# Reading the interface of a ferritin minibinder

Target, a bacterial ferritin: MNANVSLLLNEQINKEFYSAYLYLDFANYYAAVGLDGFENWYRVQAQEERDHAMLFCQYLQNNGEGVTFEAIAKPEWERGDHMAPLKRALEHEMLVTASINAIYAAAYESGTSAPCRCWTGSSRNRVRRRRTPLTSLPRWICSAVTARGCIC

Starting minibinder, 70 residues: ESESMTLKKEGNFLKMIDEDGSVTLDIKNGKIYESIDKDNEFFKEAKRFFRRMWDAGLAKDLAELEEEEQ

The predicted pose of the binder on its target:
């Protein structure tokens, strides 16, 4: 794997754990102010971001790359009104999308991503890989590391 | 690092406002409106953000954001 792509994937693990930590802070805020729907929403979001971090870990390990855990920053956001966490969440999601797009770009430039294979027509369709769901990465993680997001 | 984005609520409308424009959710029916027909990251992310919250059934909670001001 290209060293820059491996570095960016490692950095993404930290960003995904940070996202989980940030969303737990939002859930705690909404619990304290009695907005239970938003509390539950951000508890679910936090779990999803943690799951994403684990997928990046698994991807690196499956490709023989080292995984490095760094310190997770303290969640910093301005408490103002009940909409403050929503504003911060959107801003954060845009930053995370940009970081994932940077990994796509780095992978595309380096040719590091595994060849995307679409089994289309002809006899090759008869050799489908039905037996690799546990070793296959979710489409989301494959899309994160290829600029084309080509998954059949 | 863009800190130009604003989120505000005006009656039944929740608005995200950026230097590029605005995206609005009608919290009564879930309709999403864009100030202009533009396909950039702000409009994509803001629409996705509102859609996910609406589909999760948060309309009542969104309406309650202003009730503490009575």
């Amino acid at each position: 794997m290209n060293a820059n792509v491996s570095l960016l994937l490692n950095e993404q693990i930290n960003k995904e754990f940070y996202s989980a930590y940030l969303y737990l802070d939002f859930a705690n805020y909404y619990a304290a102010v009695g907005l239970d729907g938003f509390e539950n929403w951000y508890r679910v979001q936090a779990q999803e971001e943690r799951d994403h971090a684990m997928l990046f870990c698994q991807y690196l390990q499956n490709n023989g790359e080292g995984v490095t855990f760094e310190a997770i920053a303290k969640p910093e956001w301005e408490r103002g009104d009940h909409m403050a966490p929503l504003k911060r969440a959107l801003e954060h999601e845009m930053l995370v999308t940009a970081s994932i797009n940077a990994i796509y770009a780095a992978a595309y430039e380096s040719g590091t991503s595994a060849p995307c294979r679409c089994w289309t027509g002809s006899s090759r369709n008869r050799v489908r890989r039905r037996r690799t769901p546990l070793t296959s990465l979710p489409r989301w993680i494959c899309s994160a590391v290829t600029a084309r997001g080509c998954i059949c | 690092e863009s800190e130009s984005m604003t989120l505000k609520k005006e009656g039944n409308f929740l608005k995200m406002i950026d230097e590029d424009g605005s995206v609005t959710l009608d919290i009564k029916n879930g309709k999403i409106y864009e100030s202009i027909d533009k396909d950039n990251e702000f409009f994509k992310e803001a629409k996705r953000f509102f859609r996910r919250m609406w589909d999760a059934g948060l309309a009542k909670d969104l309406a309650e954001l202003e009730e503490e001001e009575q």

The site is mostly helical. The binder's N-terminal loop and first strand meet target M83, L86, K87, L90 and E91. Its first helix runs from target M94 and T97 across to W41, and its second covers target G37, F38 and H82.

All structures and binding changes here come from computation, with nothing measured in the lab. Each trial makes one edit to the baseline, the best binder so far.

## 1. L7W

Which binds more strongly, L7W or the baseline? The baseline is predicted to. On the binder's first strand, leucine and tryptophan both rest against target M83, L86 and K87, while binder E68 loses its hydrogen bond and packing with target H82. The large ring may fit less comfortably than leucine.

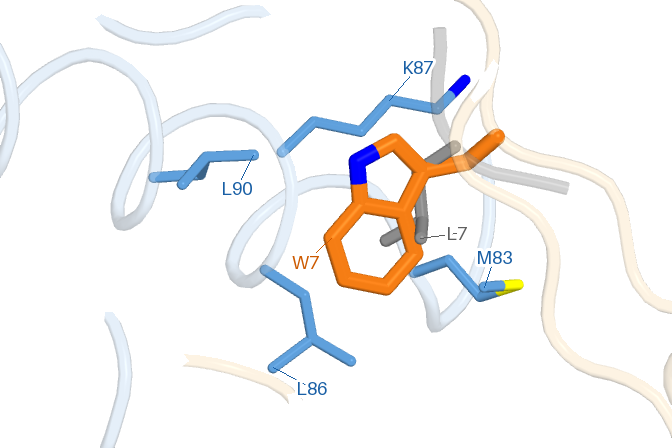
L7W beside target M83, L86, K87 and L90, with the old side chain gray, the new one orange and target residues blue. Only one of the repeated predictions is pictured each time, with dashes for its possible hydrogen bonds; the text counts only contacts that most of the models share.

## 2. F49Y

How does F49Y compare with the baseline in affinity? It falls short in the prediction. F49, in the binder's first helix, lies against target L86, A89, L90 and E93. Tyrosine adds a hydrogen bond to target Y42 but gives up L90 and E93, suggesting that a polar bond is a poor trade for nonpolar coverage here.

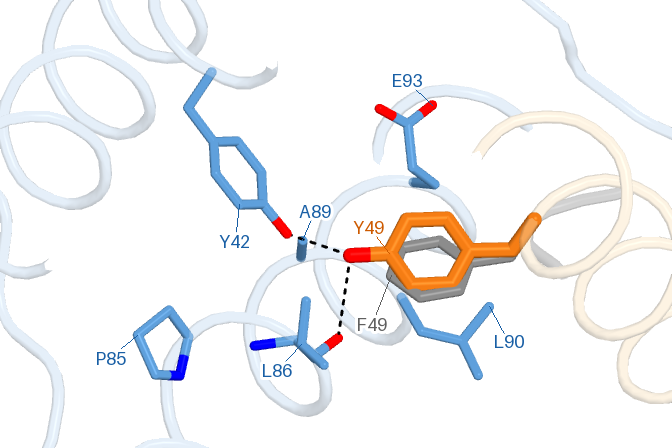
F49Y with target Y42, L86, A89, L90 and E93.

## 3. M5F

Does binding go up, down or stay flat after M5F? Up, by the prediction, and the edit joins the baseline. This binder loop residue keeps its backbone hydrogen bond to target K87 and its packing against K87, L90 and E91. A rigid ring may cover that surface better than flexible methionine. Binder E68 lets go of target H82 here too, so that loss alone need not be costly.

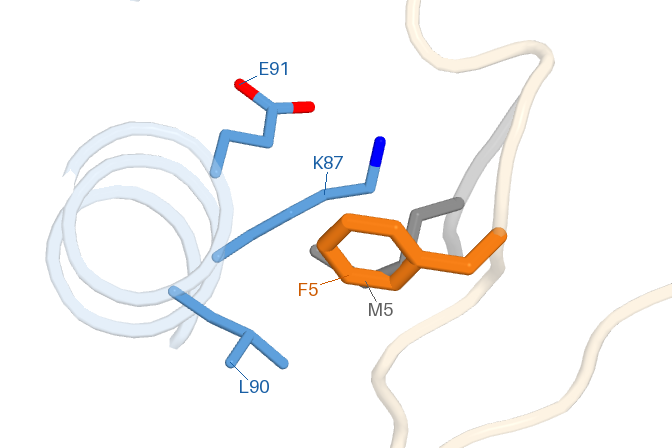
M5F with target K87, L90 and E91.

## 4. A46M

Is A46M affinity-enhancing, affinity-reducing or neutral? It is predicted to be strongly affinity-reducing. The alanine, in the binder's first helix, only grazes target L90. Methionine finds no lasting target contact, and binder F49 loses target A89. The longer side chain may crowd its neighbors.

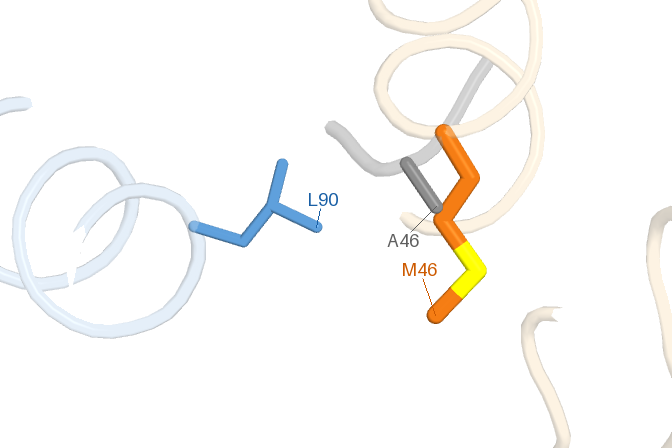
A46M near target L90.

## 5. L7E

Does L7E compromise binding? Yes, severely, according to the prediction. Leucine sits against target M83, L86 and K87, whereas the glutamate variant cannot be placed reliably on the target. Burying a charge against methionine and leucine is probably too costly, even with a lysine nearby.

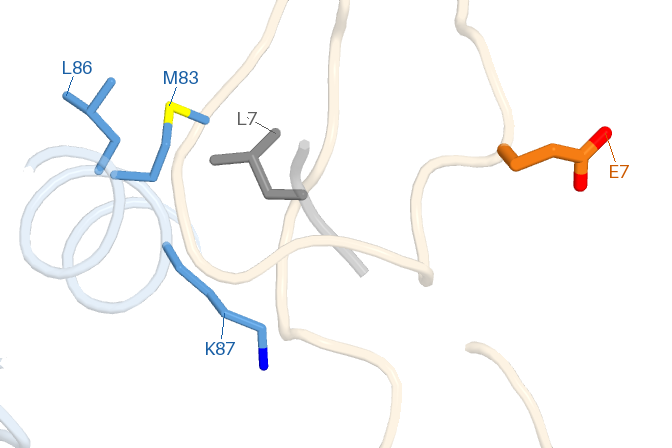
L7E laid onto the earlier design's pose, with target M83, L86 and K87.

## 6. E45R

Would E45R tighten or loosen the grip? It is expected to loosen it greatly. E45, in the binder's first helix, touches target L90, E93 and M94 and hydrogen-bonds to T97. Arginine might seem a natural partner for target E93, yet it keeps only M94. The binder shifts: its M53 gains target F38, but its F5 loses the hydrogen bond to target K87 and its F42 and F49 lose packing. The long, positive side chain seems hard to accommodate.

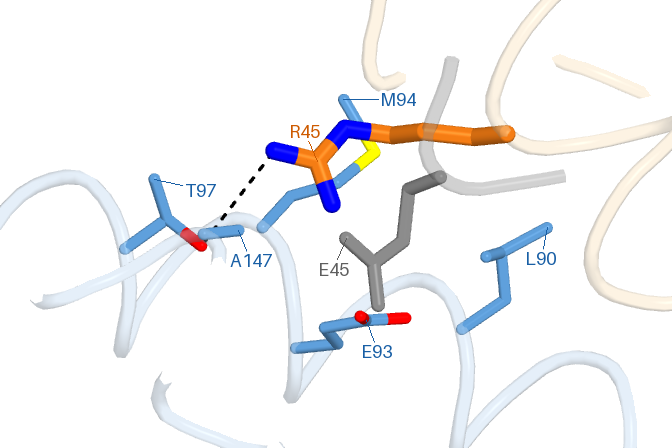
E45R with target L90, E93, M94 and T97.

## 7. L7F

Which ranks higher for binding, L7F or the baseline? The baseline, by a wide predicted margin. Phenylalanine reaches the same target residues as leucine, M83, L86 and K87, but the binder changes position. A flat ring perhaps cannot sit as branched leucine does.

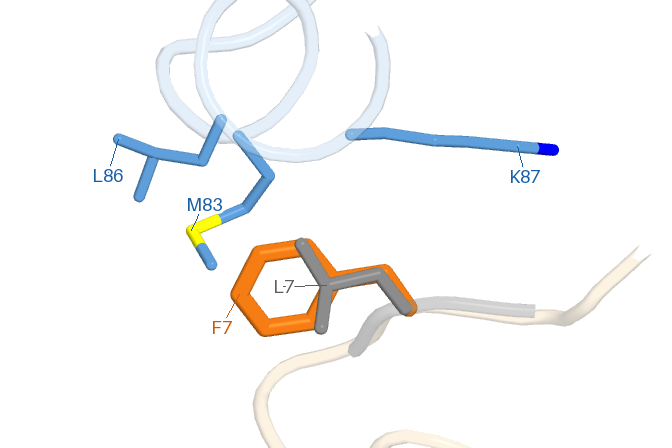
L7F with target M83, L86 and K87.

## 8. F49N

How does the affinity of F49N compare with the baseline's? Its computed affinity falls far short. Phenylalanine covers target L86, A89 and L90, and with asparagine no dependable binding arrangement emerges. As with tyrosine, polarity appears unwelcome on this greasy patch, and asparagine also offers much less surface.

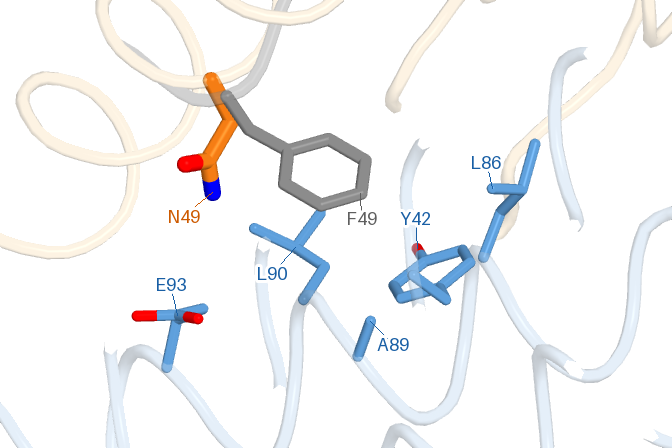
F49N laid onto the earlier design's pose, with target Y42, L86, A89, L90 and E93.

## 9. E69D

Up, down or flat after E69D? Predicted binding goes sharply down. E69, in the binder's C-terminal tail, touches target D81 despite their shared negative charge. The shorter aspartate holds no consistent contact, and the binder moves. These contacts do not explain so large a drop.

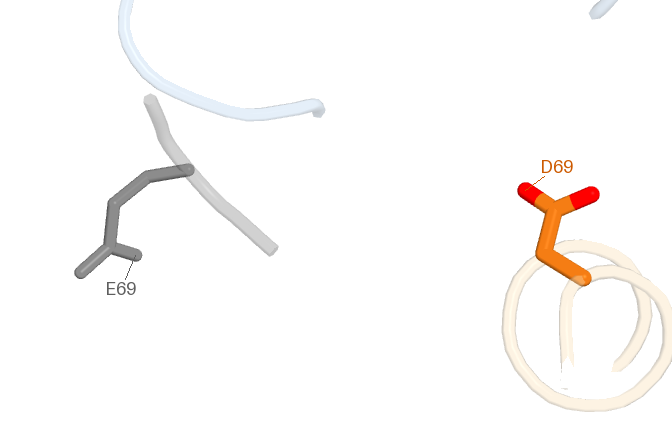
E69D with the old binder laid onto the new pose and no target residue close enough to draw.

## 10. A56M

Does A56M enhance affinity, reduce it or leave it alone? It reduces modelled affinity. At the end of the binder's first helix, both alanine and methionine lean on target W41. The extra length brings no new partner, so a small side chain may be all that fits well against this ring.

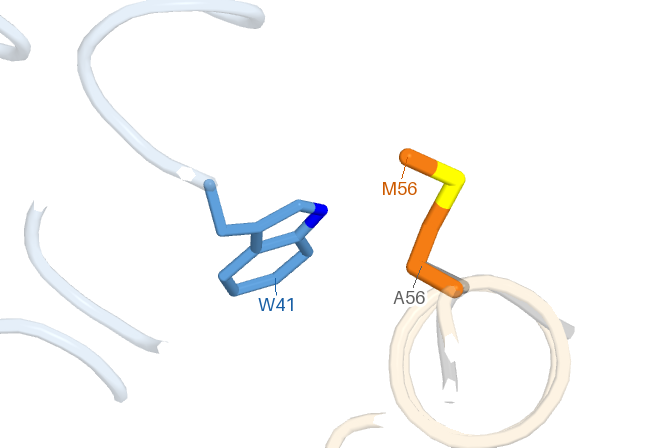
A56M against target W41.

## 11. F5Y

Is binding compromised by F5Y? Yes, the prediction shows a large loss. Tyrosine still touches target L90 and E91 but no longer lies along K87, and the hydrogen bond from the binder's backbone to that lysine gives way to one with the lysine's backbone. The hydroxyl may pull the ring out of its preferred seat.

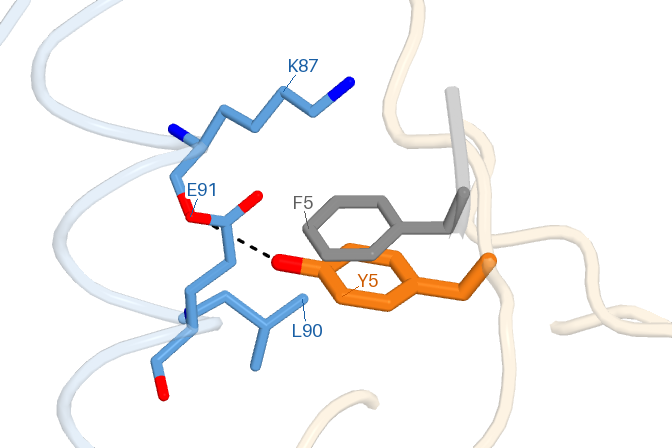
F5Y with target K87, L90 and E91.

## 12. K9I

Would K9I tighten the grip or loosen it? It is predicted to tighten it, so the baseline becomes M5F+K9I. Lysine, on the binder's first strand, merely brushes target M83, while isoleucine settles against it. Binder F42 also gains target L90, and binder L58 loses target G37. A branched, nonpolar side chain plausibly suits both the strand and the methionine.

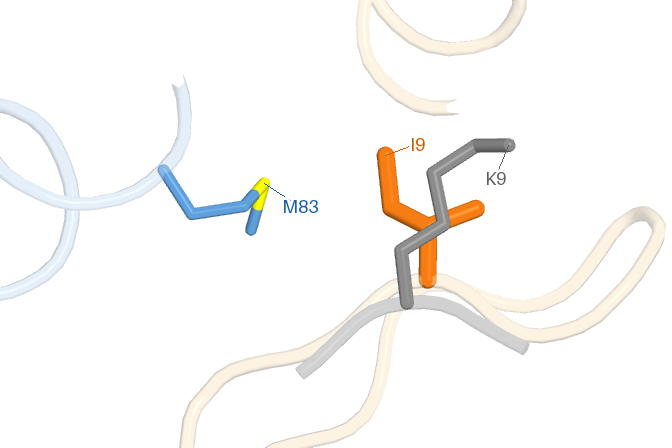
K9I beside target M83.

## 13. E45I

Which is the stronger binder, E45I or the baseline? Neither; they look equivalent in the prediction, and the baseline keeps E45. Isoleucine drops the contact and like-charge pairing with target E93, keeps M94, and replaces the hydrogen bond to T97 with packing. Binder E41 gains a hydrogen bond to target N101 and binder A46 meets target L90, while binder M53 loses target L86. The changes may cancel, and the T97 bond appears dispensable.

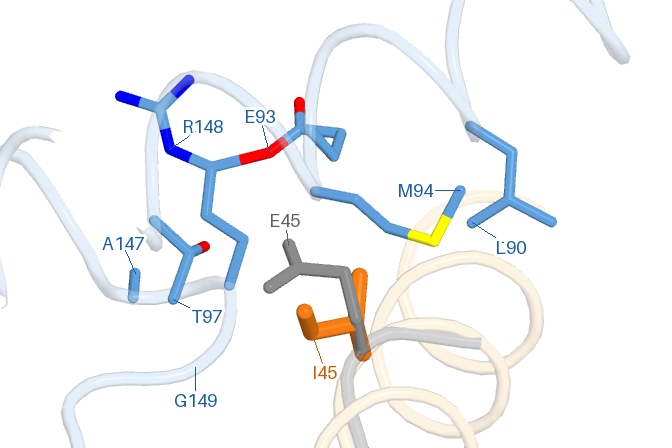
E45I with target L90, E93, M94 and T97.

## 14. L14Y

How does L14Y measure up to the baseline in affinity? It is predicted to fall far below it. L14, on the binder's second strand, has only a glancing contact with target M83, yet the tyrosine variant has no trustworthy placement. The larger residue might disturb the binder's own packing, though the contacts cannot settle this.

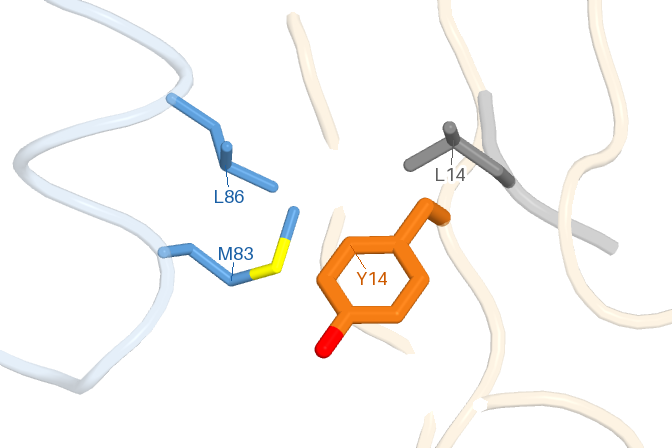
L14Y laid onto the earlier design's pose, with target M83 and L86.

## 15. L7A

Does binding rise, fall or hold after L7A? It falls steeply in the prediction. With alanine in place of the leucine that meets target M83, L86 and K87, the complex is left uncertain. A methyl group is probably too small to fill the space.

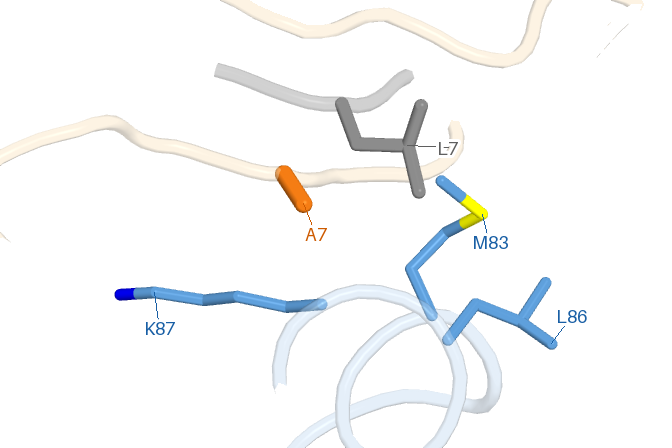
L7A laid onto the earlier design's pose, with target M83, L86 and K87.

## 16. L7Y

Is L7Y affinity-enhancing, affinity-reducing or neutral? The computed effect is strongly affinity-reducing, and the baseline stands. Tyrosine keeps target M83 but loses L86 and K87. The binder shifts, and its F49 leaves target A89 and L90. Shape seems to matter at binder position 7 beyond size alone, since tryptophan, the largest replacement, costs the least in the predictions.

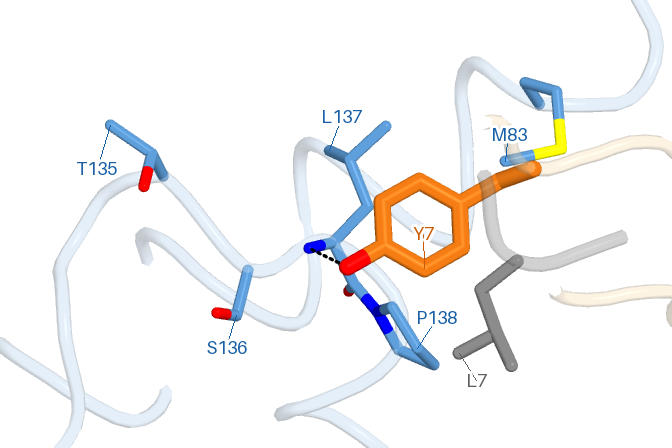
L7Y with the old binder laid onto the new pose, showing target M83, T135, S136, L137 and P138.

## What this target wants

The best design is M5F+K9I, which is predicted to bind far better than the start and has a confidently modelled interface.

Final minibinder: ESESFTLKIEGNFLKMIDEDGSVTLDIKNGKIYESIDKDNEFFKEAKRFFRRMWDAGLAKDLAELEEEEQ

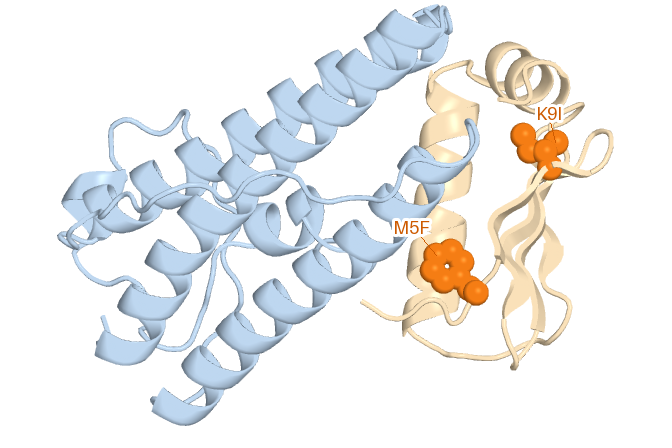
The whole final complex, with the target pale blue, the binder pale orange and the side chains changed by M5F+K9I as orange spheres.

The predictions favor closely fitted, nonpolar side chains over target M83, L86, K87 and L90. On the binder, that means phenylalanine at 5, leucine at 7, isoleucine at 9 and phenylalanine at 49. Binder position 45 accepts glutamate or isoleucine, while alanine is preferred to methionine at 46 and 56.

Binder M53, L58, L62 and L65 cover the target's aromatic F38 and W41, and binder R52 forms a salt bridge with target E48 and a hydrogen bond with target Q45. These binder positions are untested, so their importance is inferred from contacts alone.

The predictions argue against tyrosine at binder positions 5, 14 and 49, asparagine at 49, arginine at 45 and aspartate at 69. They also disfavor every replacement tried for binder L7, whether smaller, charged or aromatic.